The target was a thioredoxin-like fold domain-containing protein from Bacillota.

Target sequence: MTVQLVEMKNPCQSCIIVSDLMISLFEKIKPEYPDVDFIITIIEKPEEIRKIQGLEVEIFPAVLINDEQITCGNILHRRQLKSYIDIRR

Starting binder sequence: GPSEEAEEIRELARIVRIMMEAMRRILNRLRRQVDEDDEDMRELIEEYFEMLENIESRMDKDSLAWYRATRKILAQIYPQIMELVREAQ

Here is the predicted structure of the unmutated complex.
């Protein structure tokens, strides 16, 4: 199982804020999910977007779980993200 | 021009401070109401306090783009906090 945050290399200011909050969230819950691979993916070139499995809406930062897009630029709190993970285990 | 941008920054700074202060008051009231044994809700409350502190610590006071981004992110966070208030009732 993977939990992935996808963002562009040069994000807008609001995207930077969302990314910081989501990275912090990933680090906080990671100890509760030792069997889950938490991944940060930075897209350097727009043509690389097509290579991201499961990315359906190109609004960043995006959270994906097992190649299924969960968010497109919005913030999750700890209980929401854990719920999405637990349903898919 | 520069005078219009400076005026917009001052107005947004006022709005951002009012929003952050209001959210902190709501979170403080919620923290007093919630059972000390409800670890899940207490962790969520602290998570939102940490989000607000993270956002505030990263603000560039001279950047119109940062104030606009901050206003937008706070507008997303506020309804999430209000959902916790409704849950606690």
């Amino acid at each position: 199982m993977t939990v992935q945050l996808v963002e562009m290399k040069n994000p807008c200011q609001s995207c930077i804020i969302v990314s910081d909050l989501m990275i912090s969230l990933f680090e906080k819950i990671k100890p509760e999910y030792p069997d889950v691979d938490f991944i940060i993916t930075i897209i350097e070139k727009p043509e690389e977007i097509r290579k991201i499995q499961g990315l359906e809406v190109e609004i960043f930062p995006a959270v994906l779980i097992n190649d299924e897009q969960i968010t497109c630029g919005n913030i999750l709190h700890r209980r929401q993200l854990k719920s999405y993970i637990d349903i898919r285990r | 021009g520069p005078s219009e941008e400076a005026e917009e920054i001052r107005e947004l700074a006022r709005i951002v401070r009012i929003m952050m202060e209001a959210m902190r008051r709501i979170l403080n009231r919620l923290r007093r109401q919630v059972d000390e044994d409800d670890e899940d809700m207490r962790e969520l409350i602290e998570e939102y306090f940490e989000m607000l502190e993270n956002i505030e610590s990263r603000m560039d006071k001279d950047s119109l783009a940062w104030y606009r981004a901050t206003r937008k992110i706070l507008a997303q966070i506020y309804p999430q906090i209000m959902e916790l208030v409704r849950e606690a009732q």

All structures and effects described here were computed, not measured.

## Design 1: R58M

The takeaway for R58M was that predicted binding improved over the starting binder. In binder helix 2, R58 had formed a salt bridge with target D20. Methionine gave that up but stayed against D20 and also reached target I16 and I17, while binder N54 lost its packing with target L21. Covering the isoleucines with a flexible nonpolar chain was probably worth more than the charge pair. This design became the running best.

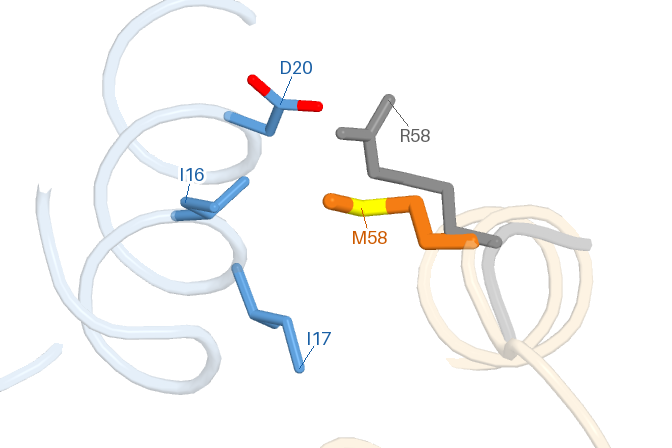
R58M beside target I16, I17 and D20, with the old side chain in gray, the new one in orange and target residues in blue. In every panel, a dashed line is a polar contact in that particular model; only those that persist from model to model count as bonds in the text.

## Design 2: D40E

The D40E mutant looked like a step backward from the running best in the prediction. D40, in binder helix 2, had made salt bridges with target R78 and R79, whereas glutamate paired with R79 alone. The charge was unchanged, so the extra methylene likely put the carboxylate out of position for R78.

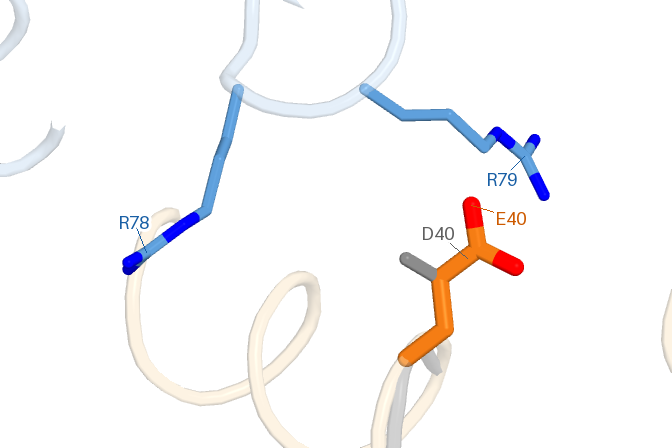
D40E with target R78 and R79.

## Design 3: E47N

Given E47N, predicted binding dropped sharply. From binder helix 2, E47 had rested against target H77 and R78 and hydrogen-bonded to the R78 backbone. The mutant could not be placed reliably on the target, so its contacts were unknown. A shorter, neutral side chain may have lacked the reach and charge suited to this basic patch.

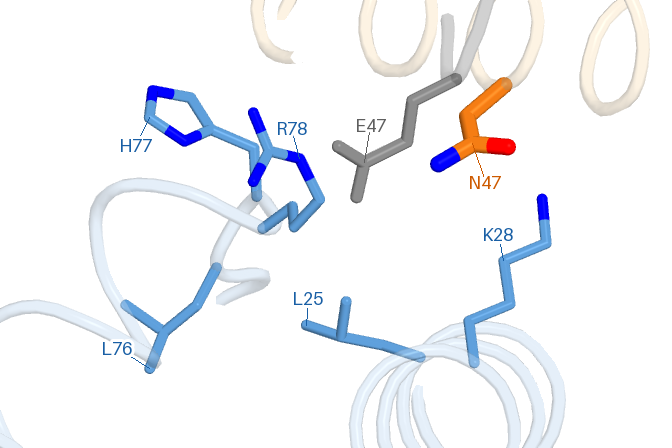
E47N laid onto the earlier design's pose, with target L25, K28, L76, H77 and R78.

## Design 4: Q80F

Put simply, Q80F was predicted to make the binder stick much less tightly. Q80, in binder helix 3, had hydrogen-bonded to the backbone of target I75. Phenylalanine lay against target I75 and H77 but could not make that bond. Binder L44 and E47 both lost H77: L44 touched target R78 instead, and E47 swapped its bond to the R78 backbone for a salt bridge. The ring apparently cost a polar anchor and crowded its neighbors.

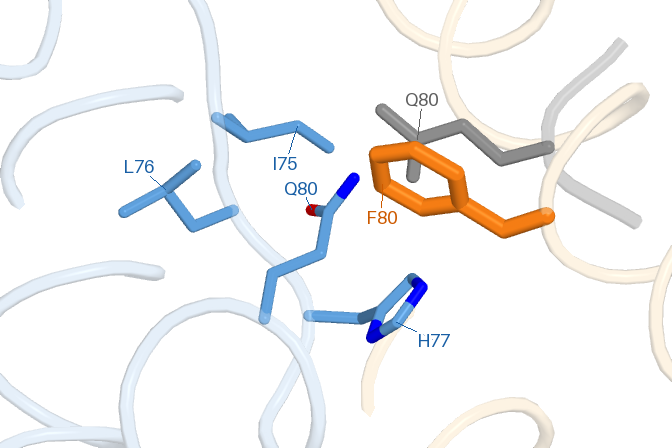
Binder mutation Q80F with the target's I75, L76, H77 and Q80.

## Design 5: W66L

For W66L, the upshot was that computed binding deteriorated. The tryptophan in binder helix 3 had covered target Q13, I16 and I17, while leucine only grazed Q13. Binder A65 also lost contact with target Q13, and binder E43 no longer packed against target R78. Leucine was probably too small to replace the broad indole ring.

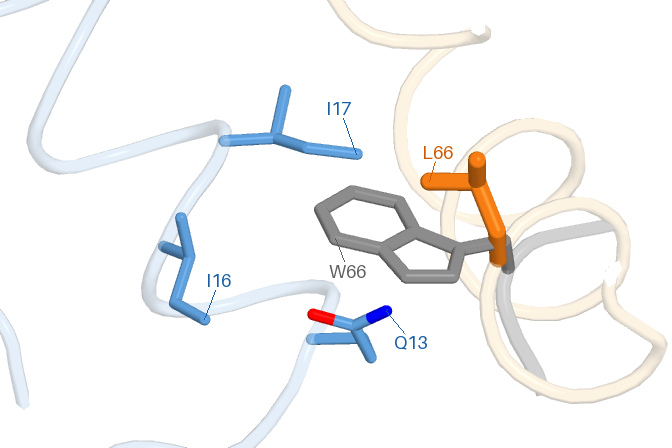
W66L with target Q13, I16 and I17.

## Design 6: N54I

The N54I mutant looked like an improvement in the model. In the running best, N54 on binder helix 2 had only brushed target L21 and S24. Isoleucine settled against L21, and a nonpolar side chain plausibly suited that leucine better than an amide did. This design, carrying R58M and N54I, became the running best.

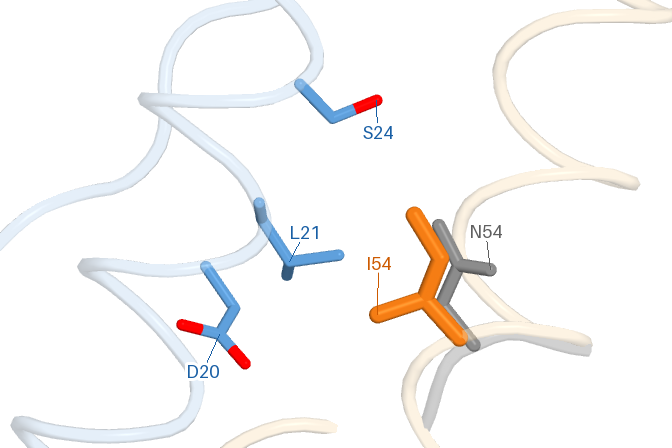
N54I with target D20, L21 and S24.

## Design 7: I77V

Modelled binding to the target fell with I77V. I77, in binder helix 3, had nestled against target I75, which valine hardly reached. Both side chains are nonpolar and beta-branched, so the missing carbon probably mattered because it loosened a close fit.

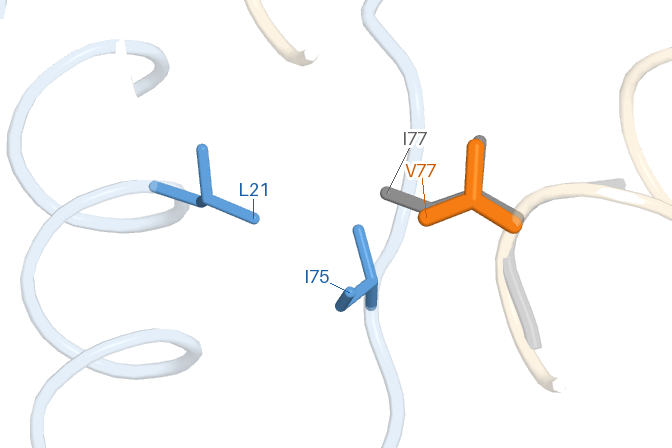
I77V with target L21 and I75.

## Design 8: L44A

In short, L44A was expected to loosen the binder's hold. L44, in binder helix 2, had lain against target H77 and R79, but alanine kept only a marginal contact with R79. Even these polar target residues offer a ring face and an aliphatic stem to lean on, and a methyl group seemed too short to use them.

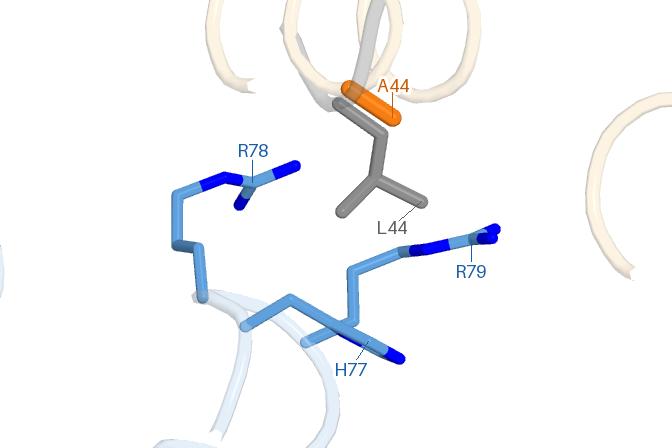
L44A with target H77, R78 and R79.

## Design 9: E87Y

The takeaway for E87Y was a large deterioration in predicted binding. Near the end of binder helix 3, E87 had formed a salt bridge with target R79. Tyrosine found no lasting contact with the target, and binder D40 lost its own salt bridge with R79. The glutamate may have helped hold that arginine where D40 could share it.

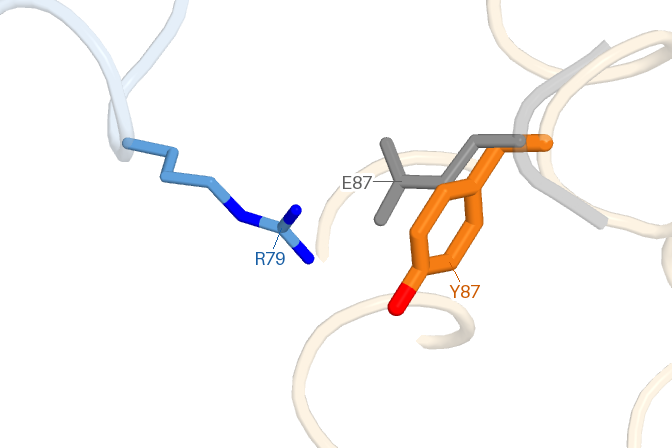
E87Y with target R79.

## Design 10: I73S

As modelled, the I73S mutant looked like a setback. I73, in binder helix 3, had sat against target S14 and I17, and serine retained only I17. Binder I55 gained a contact with target I17, but that did not make up the difference. A small polar residue was likely a poor cover for this largely nonpolar surface.

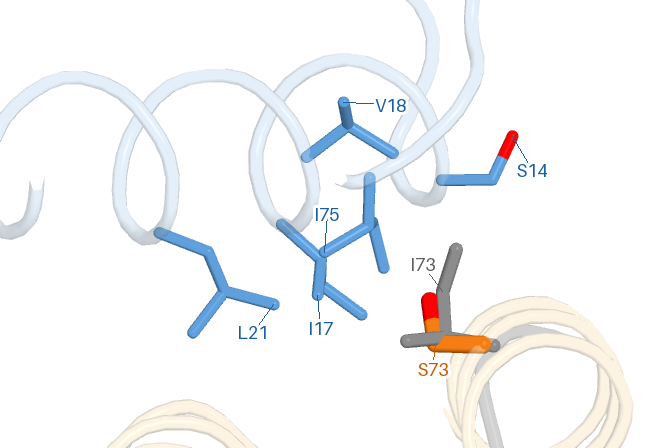
I73S with target S14, I17, V18, L21 and I75.

## Design 11: W66L

Predicted binding dropped with W66L, this time made in the running best that included N54I. Leucine again gave up the tryptophan's contacts with target I16 and I17 and scarcely met Q13. The added isoleucine at binder position 54 evidently did not remove the need for a large side chain here.

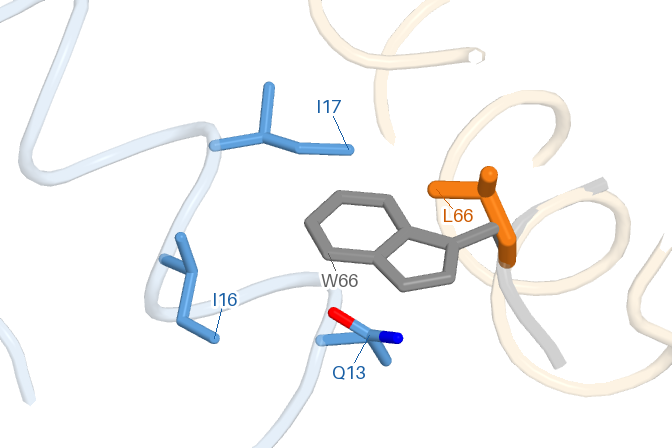
W66L with target Q13, I16 and I17.

## Design 12: D40Q

Simply put, D40Q made the binder stick less tightly in the prediction. The aspartate's salt bridges with target R78 and R79 gave way to a faint contact with R79. Glutamine is both longer and uncharged, and either difference could have contributed.

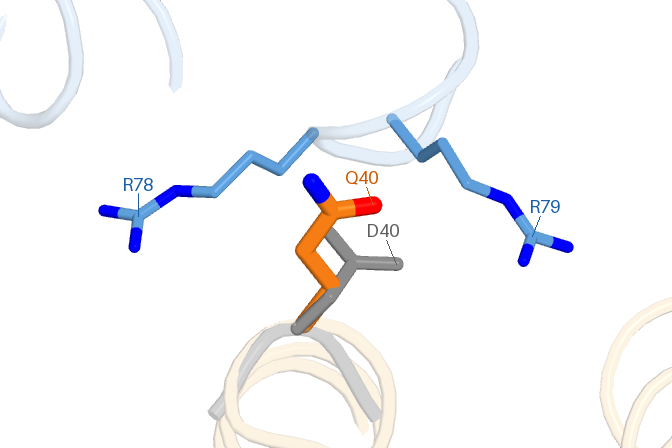
D40Q with target R78 and R79.

## Design 13: D40N

For D40N, the result was that computed binding deteriorated. Asparagine is nearly the same size as aspartate, yet it lost the salt bridges with target R78 and R79 and only skimmed R79. Together with D40E and D40Q, this suggested that the position needed both a negative charge and a short side chain.

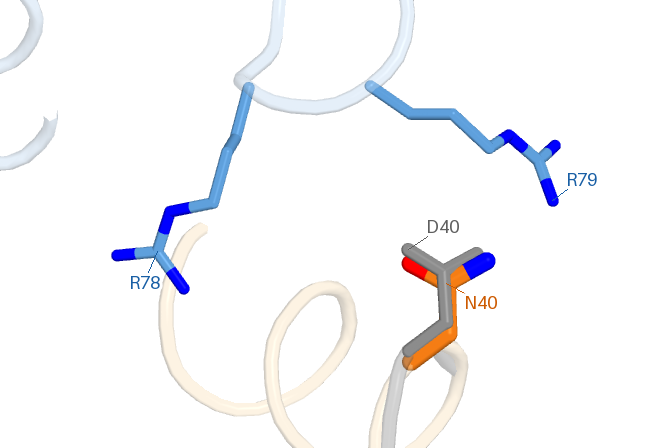
D40N with target R78 and R79.

## Design 14: E43V

The E43V mutant looked like a wash in the model. In binder helix 2, valine kept the glutamate's packing against target R78 but not its salt bridge. Binder E47 formed a salt bridge with R78 and touched target K28, while losing target H77 and its bond to the R78 backbone. Binder M51 lost contact with target I75. The new E47 pairing may have offset these losses, and the running best kept E43.

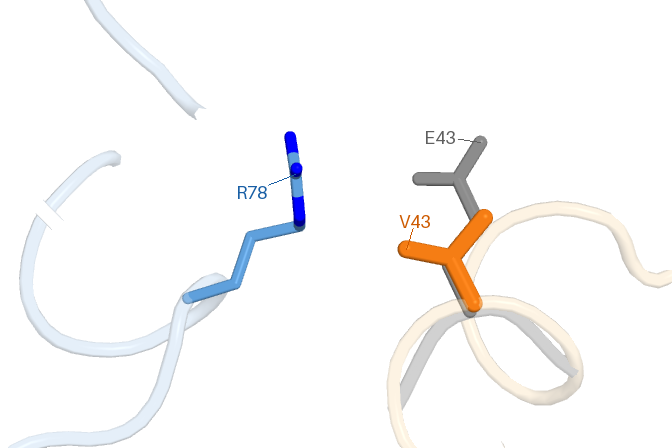
E43V with target R78.

## Design 15: A69S

Given A69S, predicted binding declined. A69, in binder helix 3, had fitted against target Q13 and S14. Serine kept those contacts and added a hydrogen bond to the S14 backbone, so the contacts alone did not explain the result. Burying a hydroxyl in a tight spot, or serine's lower helix propensity, may have cost more than the bond returned.

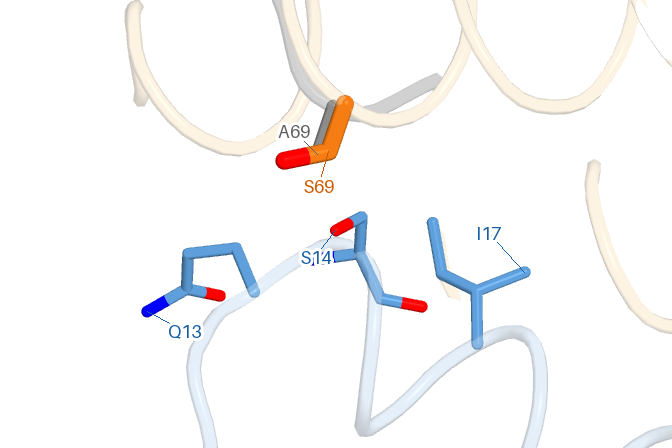
A69S with target Q13, S14 and I17.

## Design 16: E87G

Put simply, E87G was predicted to weaken the binder's grip greatly. The salt bridge with target R79 disappeared, and glycine made no consistent contact in its place. Since a bulky ring and no side chain at all had both fared badly here, the missing carboxylate was the likeliest common cause.

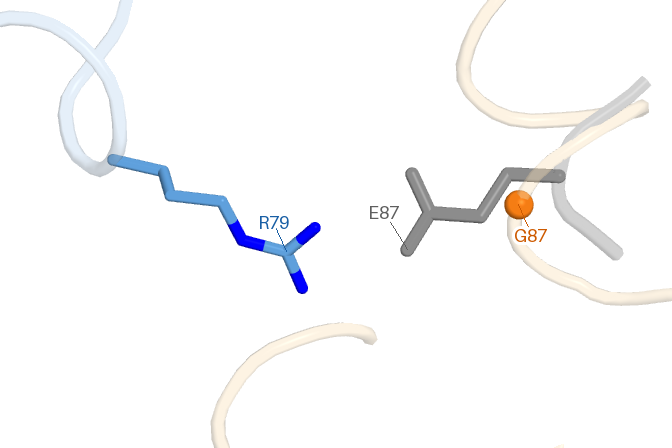
E87G with target R79.

## Design 17: Q76N

The takeaway for Q76N was that modelled binding worsened. Q76, in binder helix 3, had lain along target loop residues N74 and I75 and hydrogen-bonded to the I75 backbone. Asparagine held no stable contact with the target. It offers the same amide on a chain one carbon shorter, which pointed to reach as the problem.

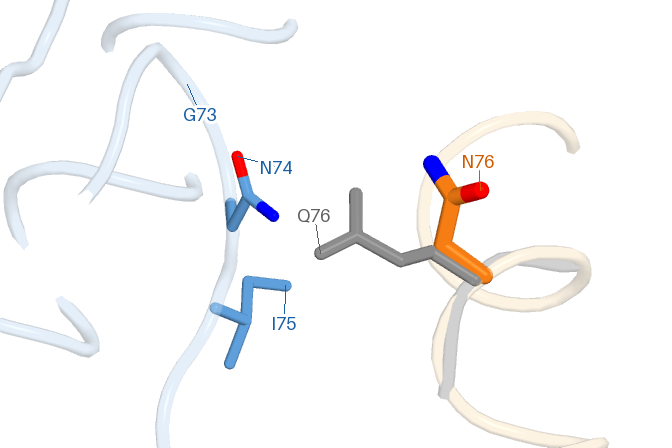
Q76N with target G73, N74 and I75.

## Design 18: A69L

The A69L mutant looked like a major step backward in the prediction. Alanine had sat close to target Q13 and S14, but with leucine the complex had no trustworthy arrangement from which to read contacts. Taken with A69S, this suggested a snug site with room for little more than a methyl group.

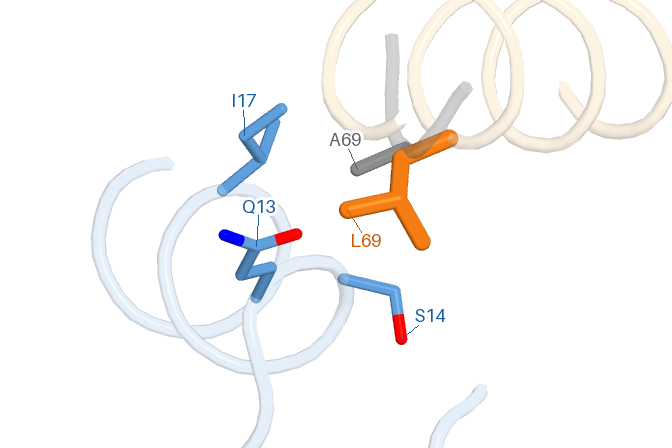
A69L with target Q13, S14 and I17.

## Design 19: W66I

With W66I, computed binding to the target dropped. Isoleucine rested against target Q13 but missed I16 and I17, which tryptophan had covered. As with leucine, nonpolar character seemed insufficient without the span of the larger ring.

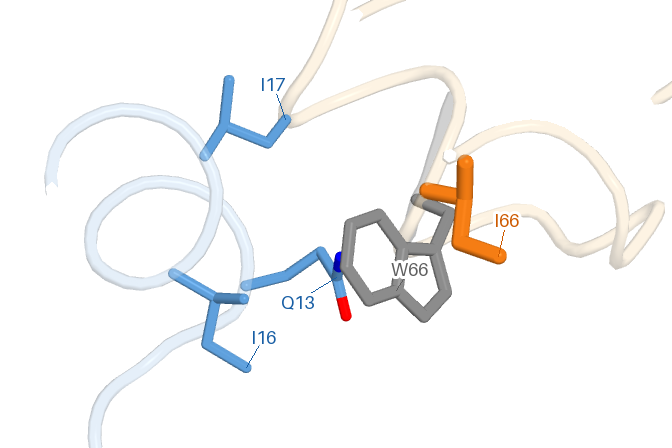
W66I with target Q13, I16 and I17.

## What the target wants

The best design overall was design 6, which carried R58M and N54I. Its predicted binding was far better than that of the starting binder, and its interface was modelled with confidence.

Final binder sequence: GPSEEAEEIRELARIVRIMMEAMRRILNRLRRQVDEDDEDMRELIEEYFEMLEIIESMMDKDSLAWYRATRKILAQIYPQIMELVREAQ

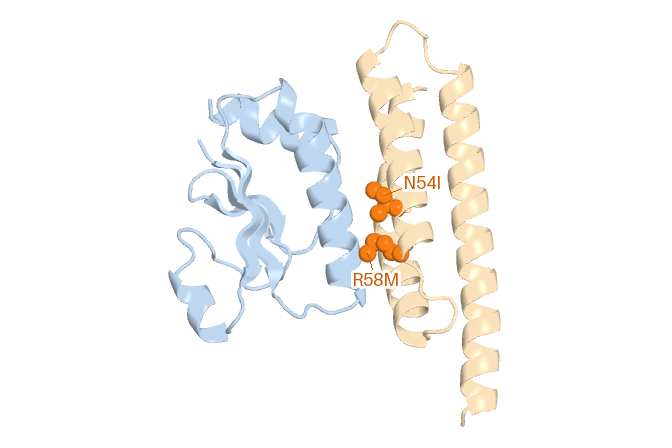
The final complex, with the target in pale blue, the binder in pale orange and the side chains that differ from the start as orange spheres.

Along the target helix bearing I16, I17 and L21, the predictions favored nonpolar cover from binder I54, M58, W66 and I73. They favored a large ring at binder position 66 but a small alanine at 69, facing target Q13 and S14.

At the target loop from N74 to H77, they favored binder Q76 and Q80, whose amides could hydrogen-bond to the I75 backbone. Full-sized aliphatic side chains were preferred alongside them, with binder I77 against target I75 and binder L44 against target H77 and R79.

Around target R78 and R79, they favored acids of the proper length: aspartate at binder position 40 and glutamate at 47 and 87. Binder position 43 tolerated valine. Binder Y48, E50, M51 and I55 also met the target but were never mutated, so their importance remained untested.

The changes most strongly disfavored by the predictions were removing the acid at binder position 47 or 87, putting an aromatic ring at 80, and adding bulk at 69. They also argued against shrinking the side chains at 44, 66, 73, 76 and 77.